The target is an anti-sigma factor antagonist from Chlamydiota.

Target sequence: MGVGLRIELEEVEQRVILRIDGRIDAASAPILDRKINSLIDEQHTHLILDFTRTDYLSSAGMRVLLSAIKKLKPQKGGVVLFGASEEVLEVIRMAGFDKIFRIYSSEKEALQHQSPSK

Starting nanobody, numbered sequentially along the chain: QVQLVESGGGVVQTGDSLMLSCTVSGHTSSVETTGWFRQTPRKQREFVAAIIPLVDFAIYGNSVKGRFTVSRDNAKNMVYLRMNSLKPEDTAVYFCAVKLTLLGNIKGPENWNYWGQGTQVTVSS

Structure prediction before any mutation:
């Protein structure tokens, strides 16, 4: 089996949302990493990740998210997640990362707490 | 292989401060989590503190929060634990450790891969 991850970009209320579908594992994490870095290069400082259809989050995927946070901090940016399942949330909480990411239950909440990227 | 060597343990009085150091050598990466556990006789190792790489975010056990500070100097391959307001209950062997994966329960010693030999801290009444 090849890579089970698709990422679509959608602009909502002048914000870009990364809609993630599938598994973020060692094989697919580079896809997420490249997409995130492209957005950072285009001066997006506030990344919004839709985890509604995210099936799995590996250590490699977590590292991609931490790297994004590191890159965005000097620009006063950050990474926001919404829609994660209880299984994925528990992975994040057990690893101790629940206060490193801003995590919301819904798209509406995530958009209320984020300024437009441009 | 990763090797960990703790130093800075000793005997101190209640209320004192002490700083532990840990030299981390061998093949490691900047994304590995480092931290501290402690152990008293006949008990399992208790989580004390960890520092998450890349973002240098610190996580503490409930019993030490507000009193202890973990920090890291990547250029020197060093991890530190500053222990303030020490109490007799802090008496233990303190271990430096490395967790290779970012996943798994950070407070569970079974999820940590490499351990130092430990340094004794004794806090007198």
């Amino acid at each position: 089996m090849g890579v089970g991850l698709r990422i679509e970009l959608e602009e909502v209320e002048q914000r870009v949302i990364l809609r993630i579908d599938g598994r973020i594992d060692a094989a697919s994490a580079p896809i997420l990493d490249r997409k995130i870095n492209s957005l950072i290069d285009e001066q997006h400082t506030h990344l919004i990740l839709d985890f509604t259809r995210t099936d799995y989050l590996s250590s490699a995927g977590m590292r991609v998210l931490l790297s994004a946070i590191k890159k965005l901090k000097p620009q006063k940016g950050g990474v926001v997640l919404f829609g994660a399942s209880e299984e994925v949330l528990e992975v994040i909480r057990m690893a101790g990362f629940d206060k490193i990411f801003r995590i919301y239950s819904s798209e509406k909440e995530a958009l209320q707490h984020q300024s437009p990227s441009k | 292989q990763v090797q960990l060597v703790e130093s800075g343990g000793g005997v101190v009085q209640t209320g004192d401060s002490l700083m532990l150091s840990c030299t981390v050598s061998g093949h490691t990466s900047s994304v590995e989590t480092t931290g501290w556990f402690r152990q008293t006789p006949r008990k399992q190792r208790e989580f004390v503190a960890a520092i998450i790489p890349l973002v240098d975010f610190a996580i503490y056990g409930n019993s030490v929060k507000g009193r202890f500070t973990v920090s890291r100097d990547n250029a020197k391959n060093m991890v530190y634990l500053r222990m303030n307001s020490l109490k007799p209950e802090d008496t233990a062997v303190y271990f430096c450790a490395v967790k290779l994966t970012l996943l798994g329960n950070i407070k569970g010693p079974e999820n940590w891969n490499y351990w130092g030999q430990g340094t004794q801290v004794t806090v007198s009444s």

Every structure and every change in binding described here is a computed prediction, unconfirmed by measurement.

## Round 1: V31L

We begin in the binder's CDR1 with V31L, and predicted affinity is lower than for the starting design. Valine only grazes the target's R63, whereas the longer leucine rests against it, and the binder's L103 also reaches target V91. The added contacts don't explain the loss, so we keep the starting design as the current lead.

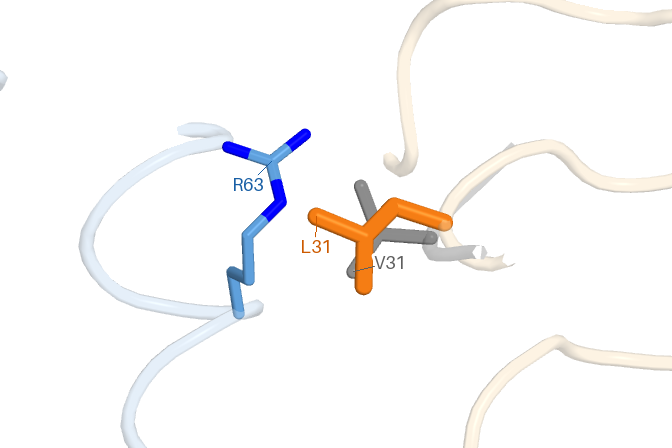
V31L beside target R63, with the old side chain gray, the new one orange and target residues blue, as in all the close-ups. Only one of the repeated predictions is pictured each time, with dashes for its possible hydrogen bonds; some don't hold up in repeat predictions, and the text doesn't count them.

## Round 2: I59V

In CDR2, I59V makes the modelled binder less sticky than the current lead. Both side chains lie against the target's loop residue G96. Glycine leaves its backbone exposed, and valine, one carbon shorter than isoleucine, may cover it less well. I59 stays.

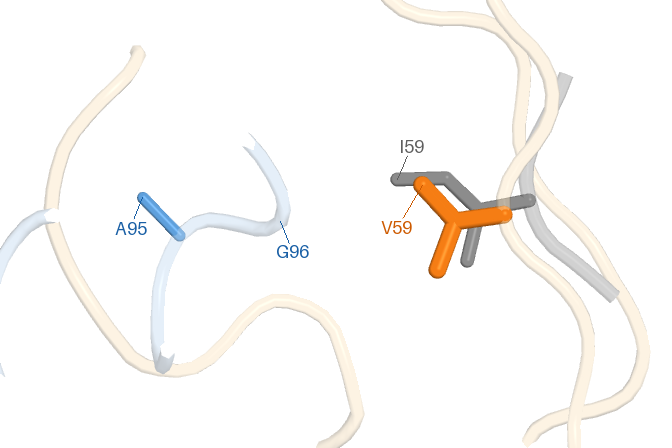
I59V near target A95 and G96.

## Round 3: L103S

L103S, in CDR3, is predicted to leave the binder far less potent at binding. Leucine sits against the target's S58 and S59, where a loop enters a helix. With serine, the complex has no reliable predicted arrangement. A small polar side chain probably gives up nonpolar surface that this spot needs, and we drop it.

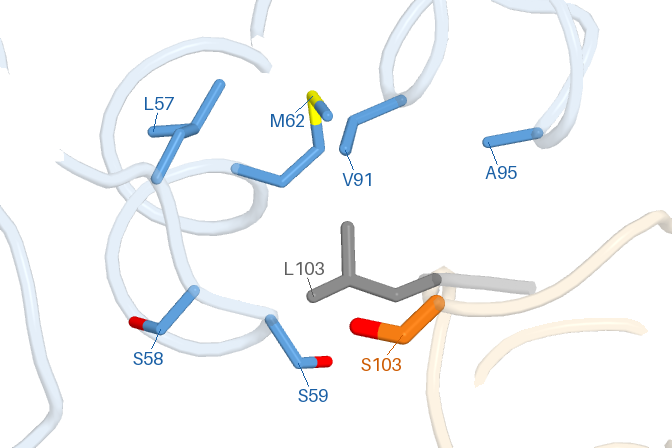
L103S laid onto the earlier pose, near target S58, S59, M62 and V91.

## Round 4: I59Y and L103Y

Next come two tyrosines, I59Y in CDR2 and L103Y in CDR3. Per the model, they probably lower affinity sharply. The original residues cover target G96 and target S58 and S59, respectively, but the variant cannot be placed with confidence. The rings may be too bulky, though we can't blame either individually. Neither is kept.

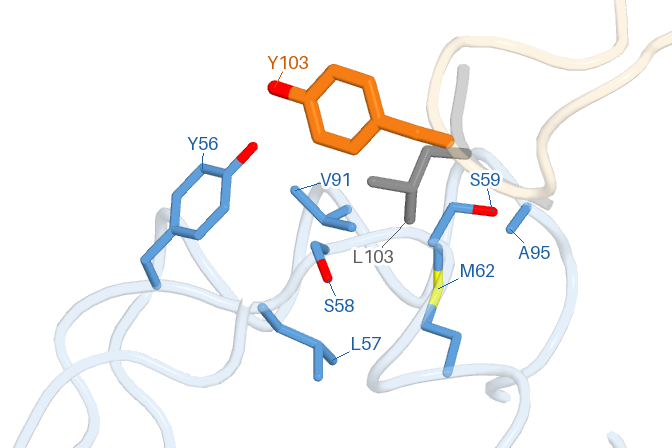
L103Y near target Y56, S58, S59, M62 and V91.

## Round 5: G104Y

G104Y, also in CDR3, seems to diminish predicted affinity greatly. The glycine just brushes the target's M94 and A95, and with tyrosine no dependable pose emerges. There may be little room for a side chain here, or the loop may need a backbone turn that glycine makes easily. We retain G104.

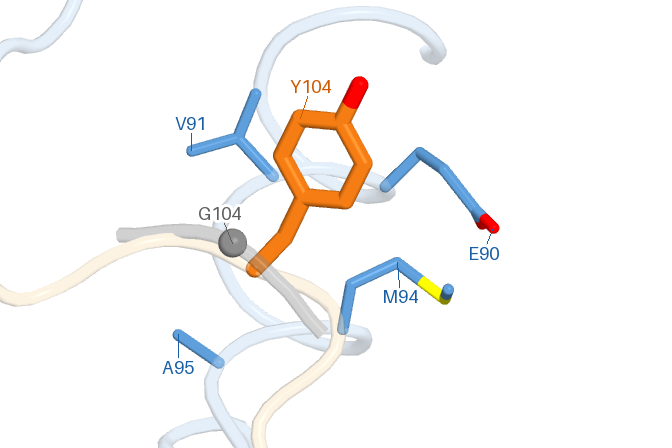
G104Y laid onto the earlier pose, near target E90, V91, M94 and A95.

## Round 6: F57N and I106V

For the variant with F57N in CDR2 and I106V in CDR3, computed affinity is lower than the current lead's. Phenylalanine lies against target K99 and I100, while the smaller, polar asparagine reaches only I100. Valine preserves isoleucine's backbone hydrogen bond with target M94 and its contact with A95.

Elsewhere, the binder's T101 and L102 lose their hydrogen bonds to target S59, while L103 gains one and touches target V91. Losing the ring is a plausible cost, but the pair doesn't isolate it. We discard both.

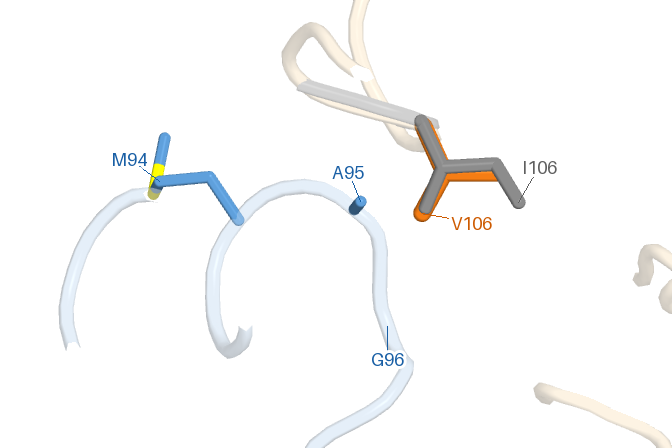
I106V near target M94, A95 and G96.

## Round 7: T33F and N111Q

T33F in CDR1 and N111Q in CDR3 together make the modelled binder much stickier. Threonine has no steady partner, but phenylalanine meets the target's F97, a pairing that can bury broad nonpolar surfaces. Position 111 makes no lasting target contact before or after.

The binder's V55 trades target I69 for I100 and a backbone hydrogen bond to K73, and its L103 reaches V91. Its I52 loses target I100, and its T101 loses the bond to S59. The new ring is the likelier contributor, although neither mutation is tested alone. Both enter the current lead.

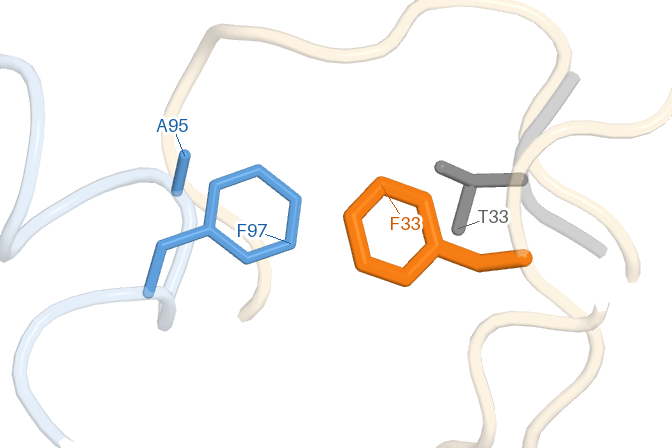
T33F near target A95 and F97.

## Round 8: L103V and I106V

Two CDR3 valines, L103V and I106V, are expected to render the binder far less potent than the current lead. The pose shifts. Position 103 leaves target S58, S59, M62 and V91 for Y56 and E87, and position 106 loses its hold on M94 and A95.

The binder's L102 picks up target S59, but its L54 loses L66 and its V55 loses K73 and I100. Trimming both side chains may unseat the loop on this background. We keep neither.

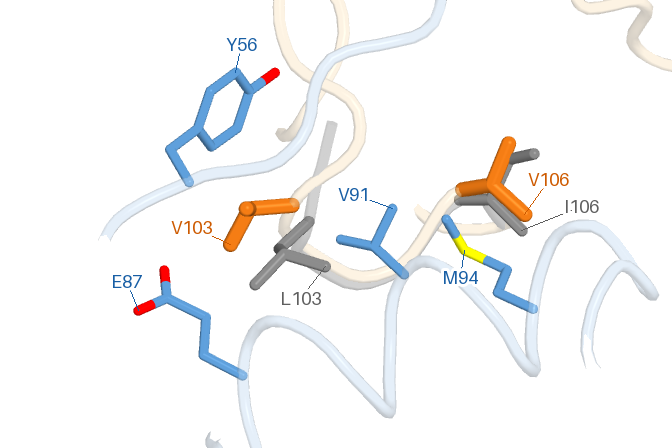
L103V and I106V, with the old binder laid onto the new pose, near target Y56, E87, V91 and M94.

## Round 9: I52V and T101S

Per the model, I52V in CDR2 with T101S in CDR3 probably boosts affinity. Each removes one carbon. Valine keeps isoleucine's contact with target F97, and serine lightly touches target S59, where threonine no longer has a steady contact. The binder's F57 now also reaches F97, perhaps because the smaller valine makes room. The pair shares the credit and joins the current lead.

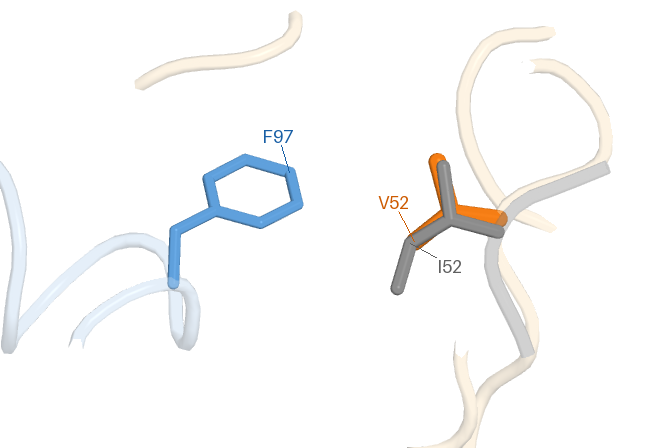
I52V beside target F97.

## Round 10: I106V

On its own, I106V seems to leave predicted affinity about the same. Either residue touches target A95 and hydrogen-bonds to M94, backbone to backbone. That bond needs no particular side chain, which may explain the tolerance here. With no clear gain, we keep I106.

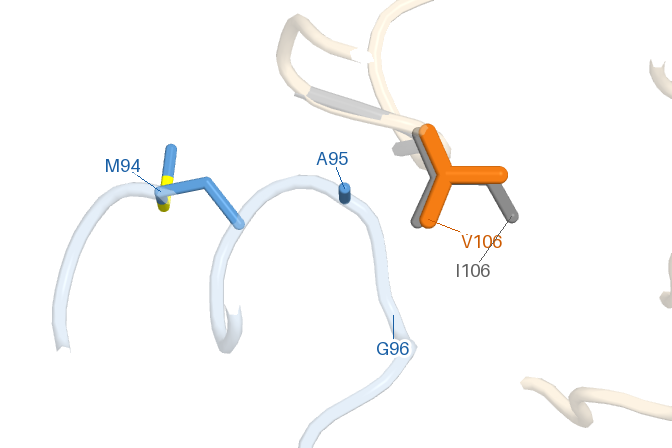
I106V alone, near target M94, A95 and G96.

## Round 11: F57M and L102W

With F57M in CDR2 and L102W in CDR3, computed affinity is far below the current lead's. Of phenylalanine's target partners, F97, K99 and I100, methionine keeps only I100. Tryptophan touches the same residues as leucine: target M62, R63, L66 and F97.

The binder's I59 gains target F97, but its V52 loses F97, V55 loses I100 and L103 loses S58. The large indole may push its neighbours away, the missing ring at 57 may matter, or both. We drop the pair.

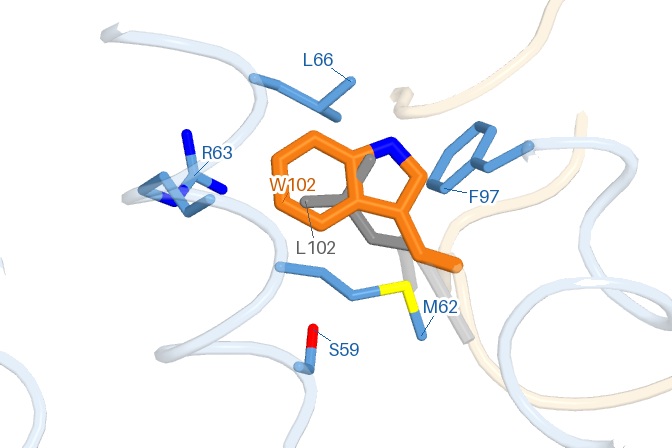
L102W among target S59, M62, R63, L66 and F97.

## Round 12: L103V

L103V alone makes the modelled binder stickier. Valine keeps target S59 and V91 while giving up S58 and M62. The binder's L102 now rests on target S59 and hydrogen-bonds to it through its backbone, and L54 reaches target R63. A compact side chain that is still nonpolar may let the loop settle closer.

This mutation enters the current lead. In round 8 it came with I106V and without I52V and T101S, so its effect appears to depend on its company.

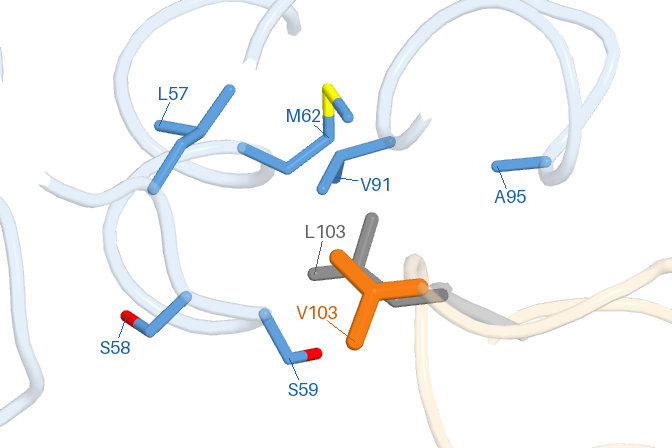
L103V near target S58, S59, M62 and V91.

## Round 13: F33W

Back in CDR1, F33W is predicted to make the binder far less potent. Both rings touch target F97, so the contacts don't account for the drop. Tryptophan may simply be too large for a space that phenylalanine fits. F33 stays.

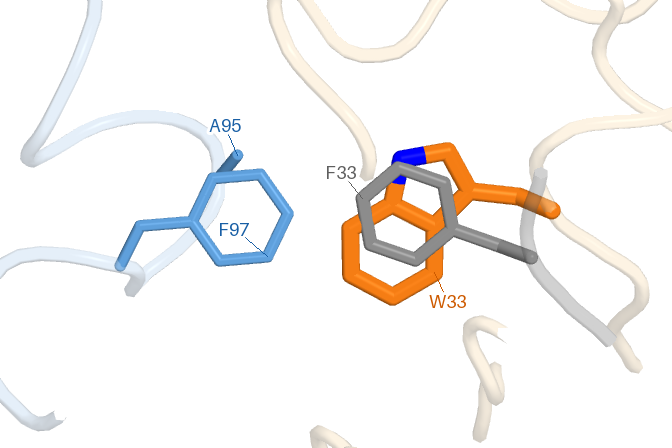
F33W near target A95 and F97.

## Round 14: F57W

Per the model, F57W in CDR2 probably leaves affinity about where it is. Tryptophan keeps phenylalanine's contacts with target F97 and I100, touches K99, and hydrogen-bonds to the backbone of G96. The new bond may only repay the cost of shedding water. This position seems to accept either ring, and we retain F57.

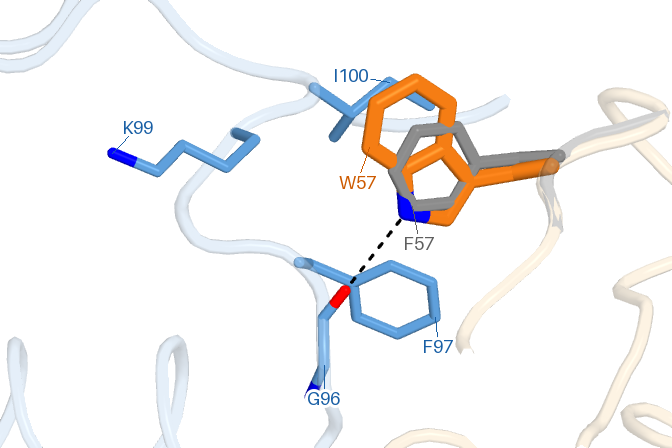
F57W near target G96, F97, K99 and I100.

## Round 15: G104L and I106G

G104L and I106G, both in CDR3, seem to diminish predicted affinity severely. In the current lead, G104 skims target M94 and A95, while I106 bonds to M94 and covers A95. The variant has no trustworthy pose. Crowding at 104 would echo round 5, but glycine at 106 could also loosen the loop. Neither is kept.

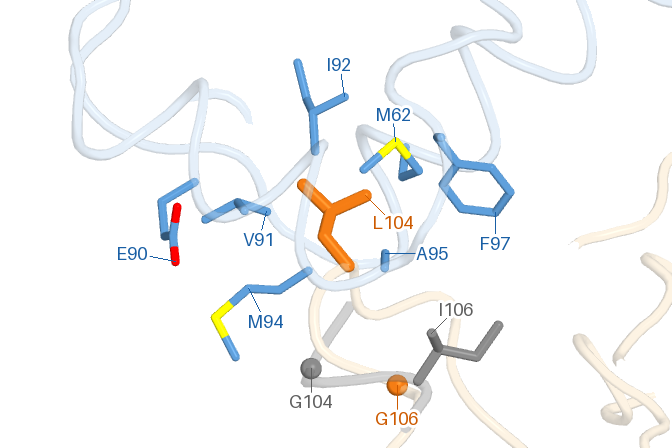
G104L and I106G laid onto the earlier pose, near target V91, M94, A95 and F97.

## What this target wants

The best design overall comes from round 12. It carries T33F, I52V, T101S, L103V and N111Q, and is predicted to bind far better than the start, with a confidently modelled interface.

Final sequence: QVQLVESGGGVVQTGDSLMLSCTVSGHTSSVEFTGWFRQTPRKQREFVAAIVPLVDFAIYGNSVKGRFTVSRDNAKNMVYLRMNSLKPEDTAVYFCAVKLSLVGNIKGPEQWNYWGQGTQVTVSS

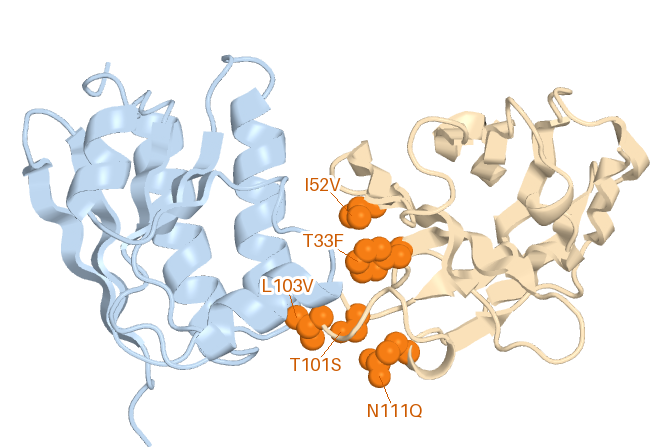
The final complex, with the target pale blue, the binder pale orange and the side chains that differ from the start as orange spheres.

The predictions favor a largely nonpolar surface around the target's F97, supplied by the binder's F33, V52, F57 and L102. They prefer phenylalanine at binder position 33 and an aromatic ring at 57. In CDR2, the aliphatic L54, V55 and I59 extend that surface over target R63, L66, I100 and G96, while E32 in CDR1 forms a salt bridge with target R63.

In CDR3, the favored arrangement has L102 against the target helix from S59 to L66, a compact nonpolar valine at 103, and glycine at 104. The binder's N105 rests on target M94, and backbone hydrogen bonds from L102 to target S59 and from I106 to target M94 secure the loop.

The predictions argue against tryptophan at binder position 33, leucine at 31, valine at 59, serine at 103 and bulk at 104. Tryptophan at 102, tyrosine at 59 or 103, glycine at 106 and non-aromatic residues at 57 are also suspect, though each appears only in a pair. Throughout, the predictions favor a snug fit over simply adding contacts.